# Designing a nanobody against the ribosome assembly RNA-binding protein YhbY

Target, YhbY from the FCB group: MKLIAKQRQFLKGLGHSLKPVIQVGKDGLSESVLSSISKALDDHELIKINVLETADLDRKIAPQLLASAVNAEVVQTLGRKILLFRRNKKKPKIQLPDTPELKDTREK

Starting nanobody, numbered sequentially along the chain rather than by an antibody scheme: QVQLQESGGGLVQAGGSLRLSCAAAGRTDSIRLIGWFRQAPGKEREFVGTMIWQTGETYYADSVKGRFIISRDNAKNTVYLQMNSLKPEDTAVYYCAALARLPDTSLVRRYWGQGTQVTVSS

Predicted complex (target, then binder):
């Protein structure tokens, strides 16, 4: 799902007070780390991740690699913290402004 | 389930070029990242580069940036590693690897090919 600018800003506001729920360390893009991130996204839709200095990941590419690996959007990157969003289509948690899903019945 | 098959390895002189291929089969619609790792004798497997499956955007390790190019043939589900300006330190077994999300689960799995040997002589 692609986020429009208004949705991204809304999610940034929601994410400001979140604490990181997962630390990405020396195991980097391991199956277990990625599966934990994926589960947290299913549970919360919007999560914050901390990429530790010990991670075997280039800080410039880590946000896009992590997001792509779990089919999520990068909402924001602040230092080592990454705010990720993935809609749970079965059990939505967060109501987005101007959601694209409203267009699947017809287009104008 | 994703199956990966590498080909194209061999012996090449320093300064030369070689192109590796990785054919992907099975549940290729589940692939999120696909790319290359390598392992030299006595060393741990190291990241070479990756492509985001849906966008084609590529990322490389600093040691190969500017010399190695990952590309994709969409019609064949095949990913390539073009290796230029090869150095003896590029000698390794090269592995194709994919990250895929299992459908209807939170699980992410990594799949590996069998590897192909690249030897760069001085």
């Amino acid at each position: 799902m692609k986020l429009i600018a208004k949705q991204r800003q809304f999610l940034k506001g929601l994410g400001h007070s979140l604490k990181p729920v997962i630390q990405v360390g020396k195991d980097g893009l391991s199956e277990s780390v990625l599966s934990s991130i994926s589960k947290a996204l299913d549970d919360h839709e919007l999560i914050k991740i901390n990429v530790l200095e010990t991670a075997d990941l280039d800080r410039k590419i880590a946000p896009q690699l992590l997001a792509s690996a779990v089919n999520a959007e990068v909402v924001q990157t602040l230092g080592r913290k990454i705010l990720l969003f993935r809609r749970n289509k079965k059990k939505p948690k967060i109501q987005l402004p101007d959601t694209p899903e409203l267009k699947d019945t017809r287009e104008k | 389930q994703v199956q990966l098959q590498e080909s194209g390895g061999g012996l090449v002189q320093a300064g030369g070029s070689l192109r590796l291929s990785c054919a992907a089969a099975g549940r290729t619609d589940s692939i999120r990242l696909i790319g290359w790792f390598r392992q030299a004798p006595g060393k741990e497997r190291e990241f070479v580069g990756t492509m985001i499956w849906q966008t084609g955007e590529t990322y490389y390790a600093d040691s190969v940036k500017g010399r190695f190019i990952i590309s994709r043939d969409n019609a064949k589900n095949t990913v390539y590693l073009q290796m230029n300006s090869l150095k003896p330190e590029d000698t390794a077994v090269y592995y194709c690897a994919a990250l895929a999300r299992l459908p209807d689960t939170s699980l992410v799995r990594r799949y590996w090919g069998q590897g192909t040997q690249v030897t760069v002589s001085s």

All structures and binding effects described here are computed predictions, and none is a laboratory measurement.

1. With S106D on the binder, predicted affinity falls sharply relative to the parent, the best design so far. Ser106, in CDR3, lies against target Ser38 and Lys39, hydrogen-bonding to Ser38 through its backbone and also to Asp42. The variant cannot be placed reliably on the target. Aspartate probably fails because it brings a negative charge up to that of Asp42.

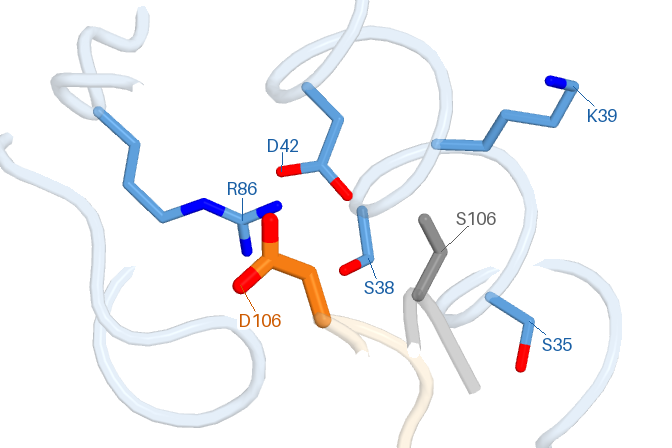
S106D laid onto the parent's pose near Ser38, Lys39 and Asp42, with the old side chain gray, the new one orange and target residues blue. Each close-up shows one of several predicted models, with close polar atoms joined by dashes; only those that persist from model to model count as bonds in the text.

2. The next variant combines R32L and R109K, and the computed verdict is neutral, so the parent stays. In CDR1, Leu32 keeps the arginine's contact with target Ala69 and adds Asn71. Binder residue 109 only grazes Glu31, whether arginine or lysine. Neither arginine appears essential.

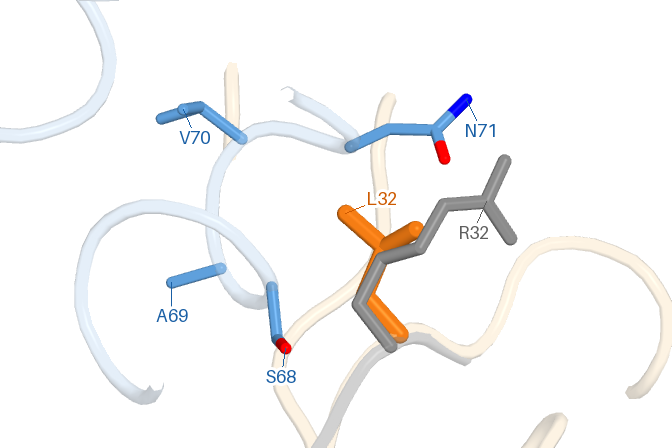
R32L beside target Ser68, Ala69, Val70 and Asn71.

3. With R32H and L33I, predicted affinity is about maintained. His32 hydrogen-bonds to the backbone of target Ala69 and extends to Val70 and Asn71. Ile33 keeps the leucine's hydrophobic contacts with Leu65 and Ala69 and adds Ser68. The extra contacts bring no net gain, and neither substitution is kept.

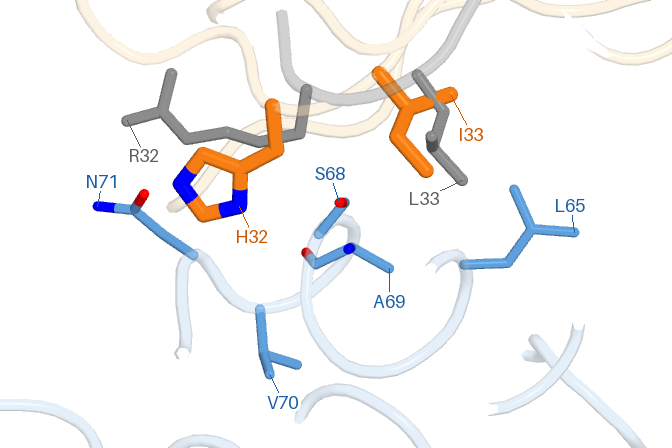
R32H and L33I against target Leu65, Ser68, Ala69, Val70 and Asn71.

4. For modelled binding, R32E with S106A is strongly detrimental. No dependable pose emerges. Glutamate reverses the binder's charge beside target Ala69, while alanine removes the hydroxyl suited to bonding with Asp42. Either could be responsible.

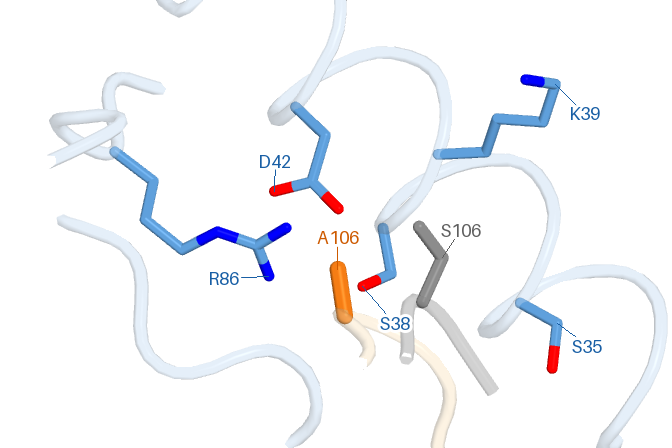
S106A laid onto the parent's pose, near target Ser38, Lys39 and Asp42.

5. The variant carrying Y59R and V108P has far lower predicted affinity than the parent. Tyr59, in CDR2, rests on target Ile61, Gln64 and Leu65. Val108, in CDR3, touches Leu34 and forms a backbone hydrogen bond to Ser35. The variant has no trustworthy pose, perhaps because arginine puts charge on a largely nonpolar patch, or because proline lacks a backbone NH and constrains the loop.

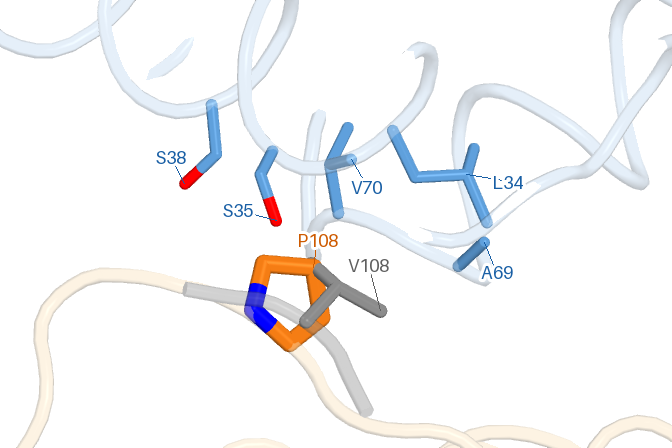
V108P laid onto the parent's pose, near target Leu34, Ser35 and Ser38.

6. V108W comes out as a large predicted loss. Valine's contacts with target Leu34 and Ser35 give way to an uncertain pose. Tryptophan is hydrophobic too, so the likely problem is its bulk, in a space between the helix bearing Leu34 and the one bearing Ala69 and Val70.

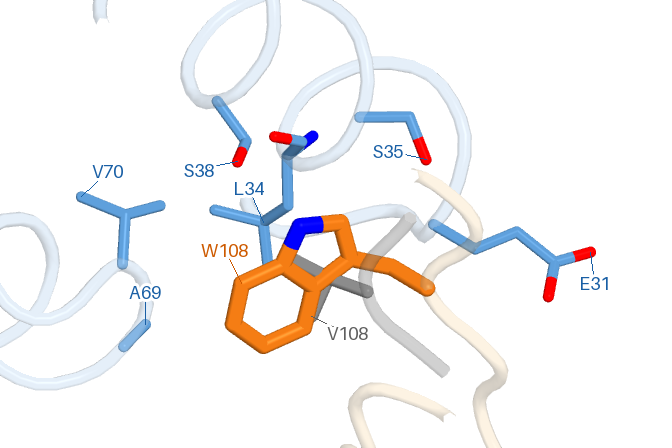
V108W among target Leu34, Ser35, Ser38, Ala69 and Val70.

7. With L99D and V108I, computed affinity worsens greatly. Both CDR3 positions touch target Leu34 in the parent, and the variant finds no convincing placement. Burying aspartate against a leucine would cost it its water without supplying a polar partner. Isoleucine is the milder change, though this pair alone cannot separate the two.

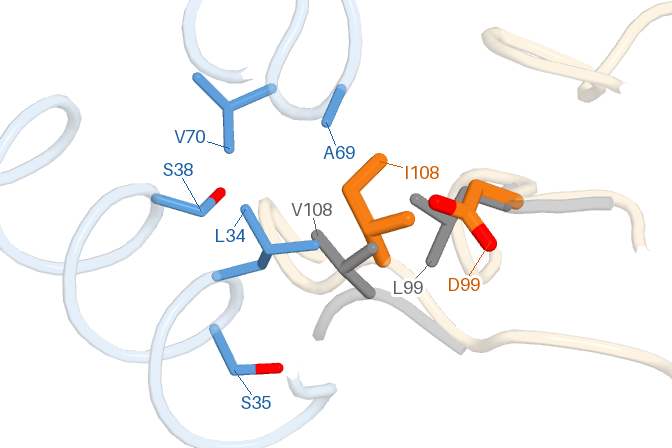
V108I and L99D laid onto the parent's pose, near target Leu34, Ser35 and Val70.

8. T50A with S106A is predicted to be very harmful to binding. In CDR2, shortening Thr50 leaves only a glancing contact with target Leu65. Ala106 still meets Ser38 and Lys39 and keeps its backbone hydrogen bond, but the bond to Asp42 is gone. Binder Arg110 also loses its packing against Glu31. Both helices are thus held less closely, and the blame cannot be divided.

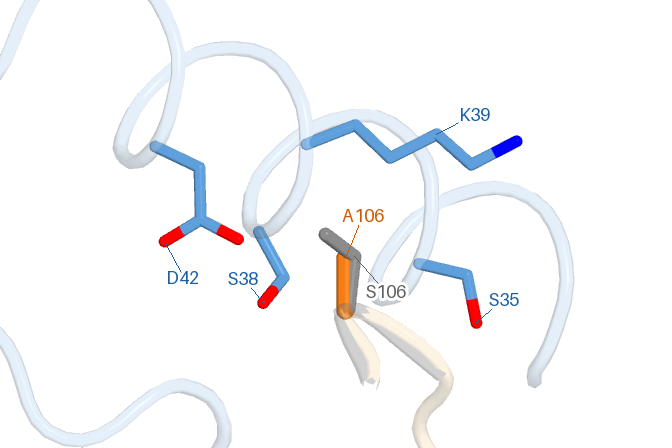
S106A facing target Ser35, Ser38, Lys39 and Asp42.

9. With V108I alone on the binder, predicted affinity rises, and this variant becomes the parent. Ile108 keeps the contact with target Leu34 and the backbone hydrogen bond to Ser35, and now reaches Ser38 and Val70. One extra carbon seems to fill the space between the helices without crowding it. The result also points to L99D as the cause of the loss in variant 7.

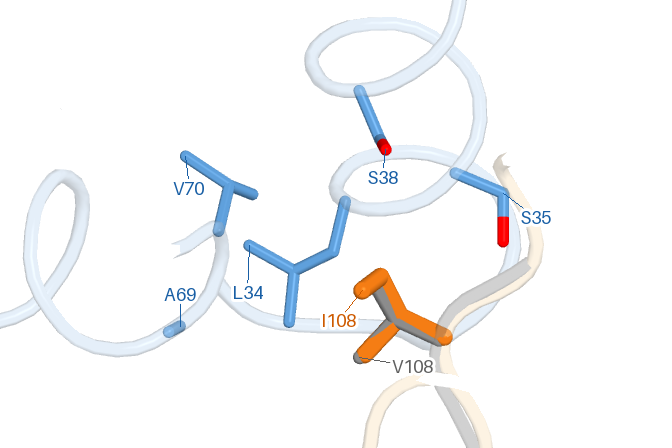
V108I among target Leu34, Ser35, Ser38, Ala69 and Val70.

10. For Y59R on the new parent, the predicted verdict is a loss. The binder adopts a different pose, in which residue 59 leaves target Ile61, Gln64 and Leu65 for Ser68 and Asn71. There the arginine hydrogen-bonds to Asn71 and the Ala72 backbone and forms a salt bridge with Glu73. These polar bonds apparently do not make up for the original arrangement and its aromatic packing.

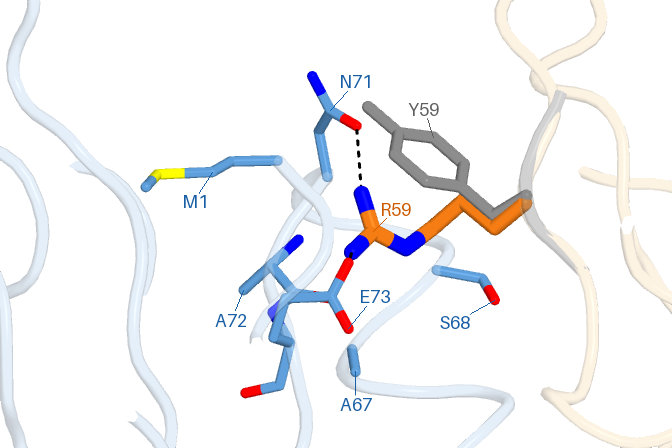
Y59R, with the parent laid onto the new pose, near target Ser68, Asn71, Ala72 and Glu73.

11. With L33F and L107R, modelled affinity is much worse. Phe33 retains target Leu65 and Ala69 and adds Ser68, while binder residue 107 only brushes Ser35 before and after. The contacts do not explain the loss. A crowded ring or an added positive charge could each contribute.

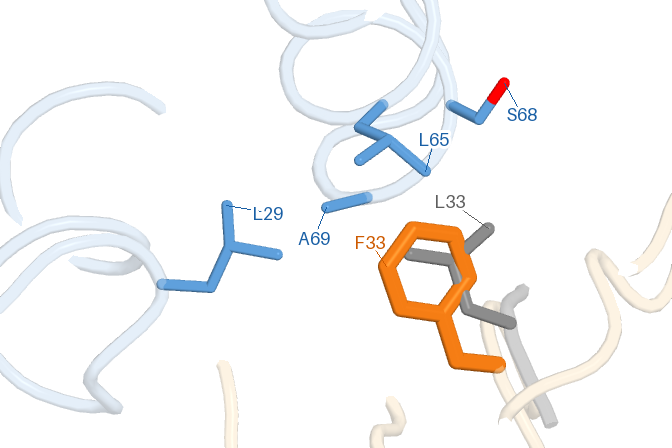
L33F beside target Leu29, Leu65, Ser68 and Ala69.

12. For predicted binding, Y59S with L99Y is severely detrimental, and the pose is unresolved. Serine is too short to cover the target's Ile61 and Leu65 as tyrosine does. At binder position 99, a larger, rigid side chain replaces the leucine touching Leu34. Their separate effects are unknown.

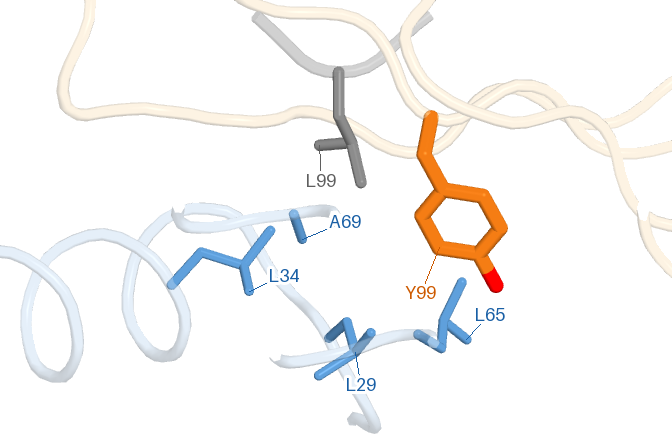
L99Y near target Leu29, Leu34, Leu65 and Ala69.

13. The L99F variant has a predicted affinity far below the parent's. With no credible pose, there is no new contact to compare with leucine's against target Leu34. Phenylalanine preserves the nonpolar character, so hydrophobicity alone seems insufficient. Shape may matter, at least with the rest of CDR3 unchanged.

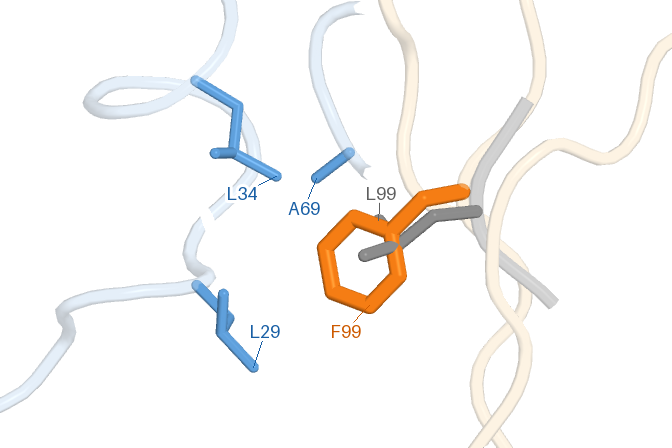
L99F near target Leu29, Leu34 and Ala69.

14. Y59H with S106T gives a heavy computed loss. His59 touches only target Gln64, giving up Ile61 and Leu65. Thr106 keeps the contacts with Ser38 and Lys39 and the backbone bond, but touches Asp42 without hydrogen-bonding to it. Binder Ile108 also slips away from Ser38. Both substitutions look conservative, yet each gives up an interaction.

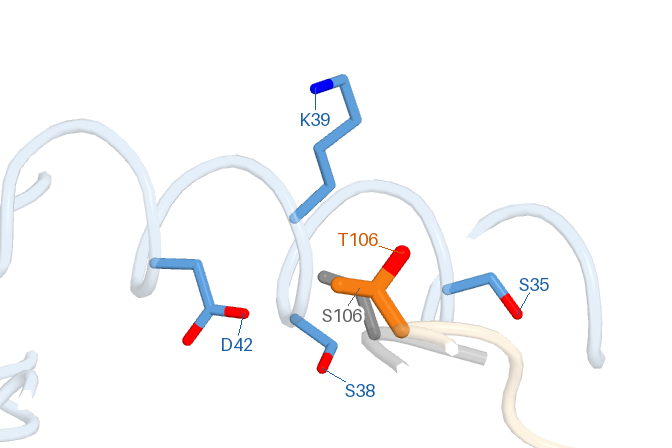
S106T facing target Ser35, Ser38, Lys39 and Asp42.

15. With R32V and the reversion I108V, predicted affinity drops steeply. Val32 touches target Ala69 as arginine does, but Val108 retains only Leu34, losing Ser38, Val70 and the bond to Ser35. Binder Arg101 loses a salt bridge it makes with Asp42 in the parent, and Ser106 leaves Lys39. Gains from binder Thr50 to Leu65, and a salt bridge from binder Lys65 to Asp58, do not compensate. The loosened CDR3 fits the benefit of Ile108, though R32V may contribute.

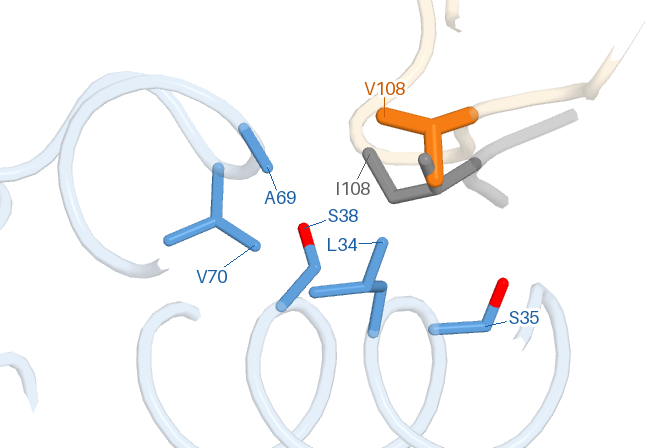
I108V among target Leu34, Ser35, Ser38, Ala69 and Val70.

16. L99Y with R101S is roughly neutral for modelled binding, and the parent is retained. Tyr99 touches target Leu34 and Leu29 and hydrogen-bonds to the Leu29 backbone, while binder Thr50 gains contact with Leu65. Ser101 makes no lasting contact, which removes both the salt bridge to Asp42 and a likely repulsion from Arg86. A ring can therefore fit at position 99. Its hydroxyl or the smaller residue at 101 may be what distinguishes this case from L99F.

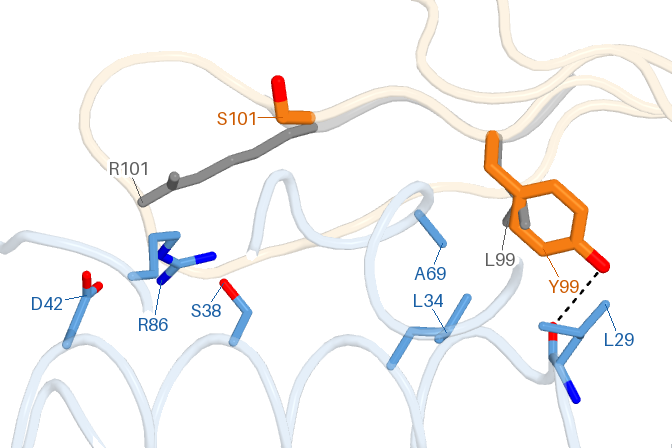
L99Y and R101S near target Leu29, Leu34, Asp42 and Arg86.

17. With R32N and I52M on the binder, predicted affinity increases, and both pass into the new parent. Asn32 keeps the contact with target Ala69 and adds a hydrogen bond to its backbone. In CDR2, Ile52 touches only Ser68, whereas the longer, flexible Met52 spreads across Gln64, Leu65 and Ser68. Binder Leu33 gains Ser68 as well. Neither substitution is isolated, and His32 makes a similar bond in variant 3 without a net gain, so the credit belongs to the pair.

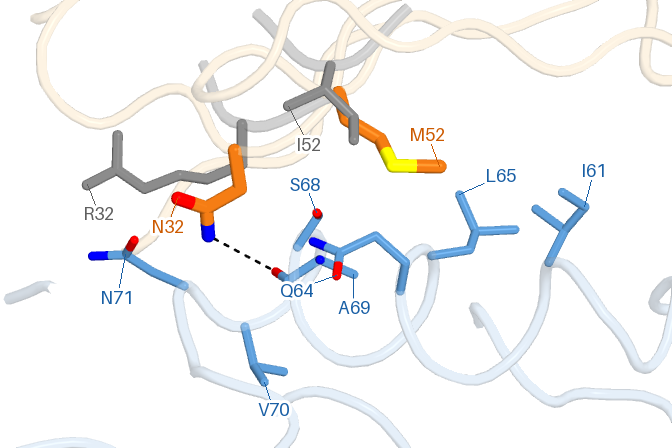
R32N and I52M along target Gln64, Leu65, Ser68 and Ala69.

18. For I108Y, the computed verdict is a large loss. Tyr108 keeps all of isoleucine's contacts and adds target Ala69, while binder Leu33 loses Ser68. These changes hardly account for so large an effect. Taken with V108W, the result suggests that a big ring strains the fit between the helices.

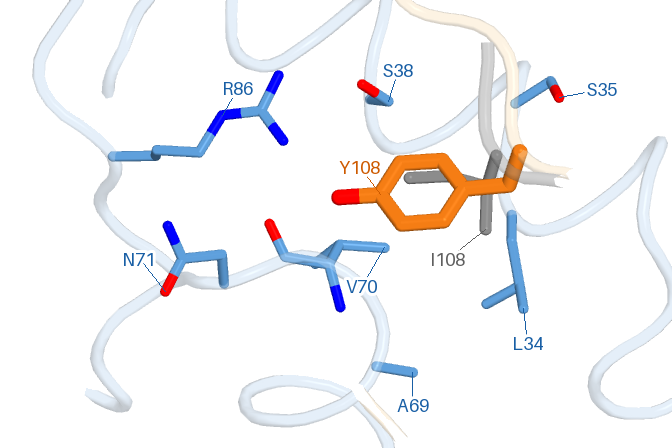
I108Y among target Leu34, Ser35, Ser38, Ala69 and Val70.

19. With N32R and L33F, predicted affinity worsens markedly. In the parent, Asn32 bonds to the target's Ala69 backbone and Leu33 lies on Leu65, Ser68 and Ala69, but the variant has no reliable pose. Earlier parents accommodate Arg32, and Phe33 also appears in the poor variant 11. Suspicion thus falls on the ring, although it is never tried alone.

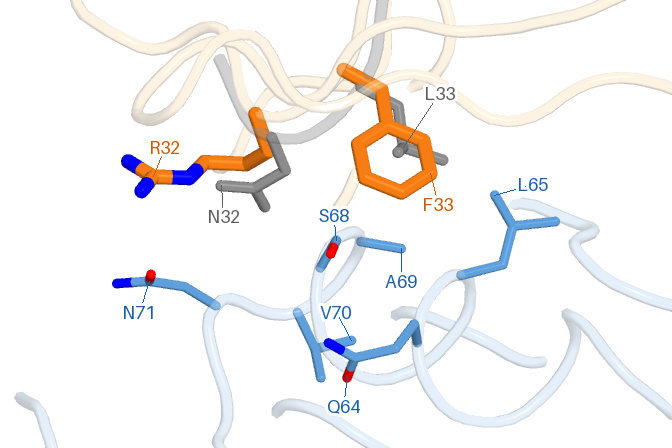
L33F and N32R near target Leu65, Ser68, Ala69 and Asn71.

The best design overall is variant 17, which carries R32N, I52M and V108I. It has a confidently modelled interface and is predicted to bind far better than the starting nanobody.

Final sequence: QVQLQESGGGLVQAGGSLRLSCAAAGRTDSINLIGWFRQAPGKEREFVGTMMWQTGETYYADSVKGRFIISRDNAKNTVYLQMNSLKPEDTAVYYCAALARLPDTSLIRRYWGQGTQVTVSS

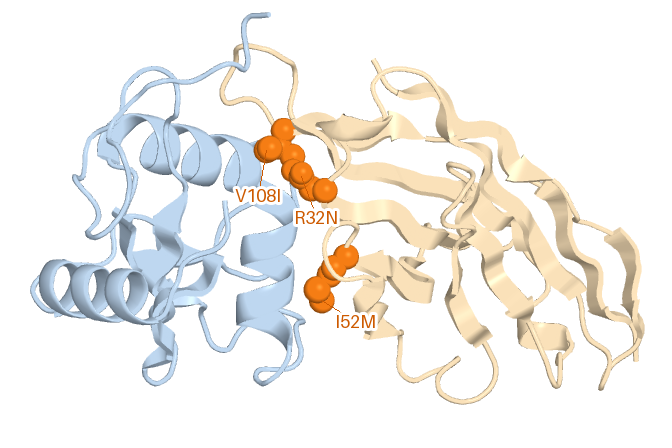
The final complex, with the target pale blue, the binder pale orange and the side chains that differ from the start as orange spheres.

The predictions favor a binder that holds two target helices with closely fitted side chains. On the helix running through Glu31 to Asp42, CDR3 carries the interface. Position 108 does best with isoleucine, a medium aliphatic residue that reaches from Leu34 across to Val70 while bonding to Ser35 through its backbone. Position 106 favors serine, small and able to hydrogen-bond to Asp42. Leucine suits position 99 against Leu34, with tyrosine tolerated alongside R101S. Around this core, binder Arg110 bonds to target Leu29 and Glu31, and binder Arg101 and Asp104 form salt bridges with Asp42 and Lys90.

On the helix running through Ile61 to Val70, the models favor nonpolar coverage of Leu65 by tyrosine at binder position 59, an aliphatic residue at 33 and methionine at 52. Position 32 is more permissive, and asparagine there, adopted together with Met52, bonds to the Ala69 backbone.

The predictions argue against aspartate at 106 or 99, large rings at 108, arginine at 59 and phenylalanine at 99, and less firmly against phenylalanine at 33. Added contacts are not enough by themselves, and a substitution is most promising when it extends the fit while preserving the existing pose and hydrogen bonds.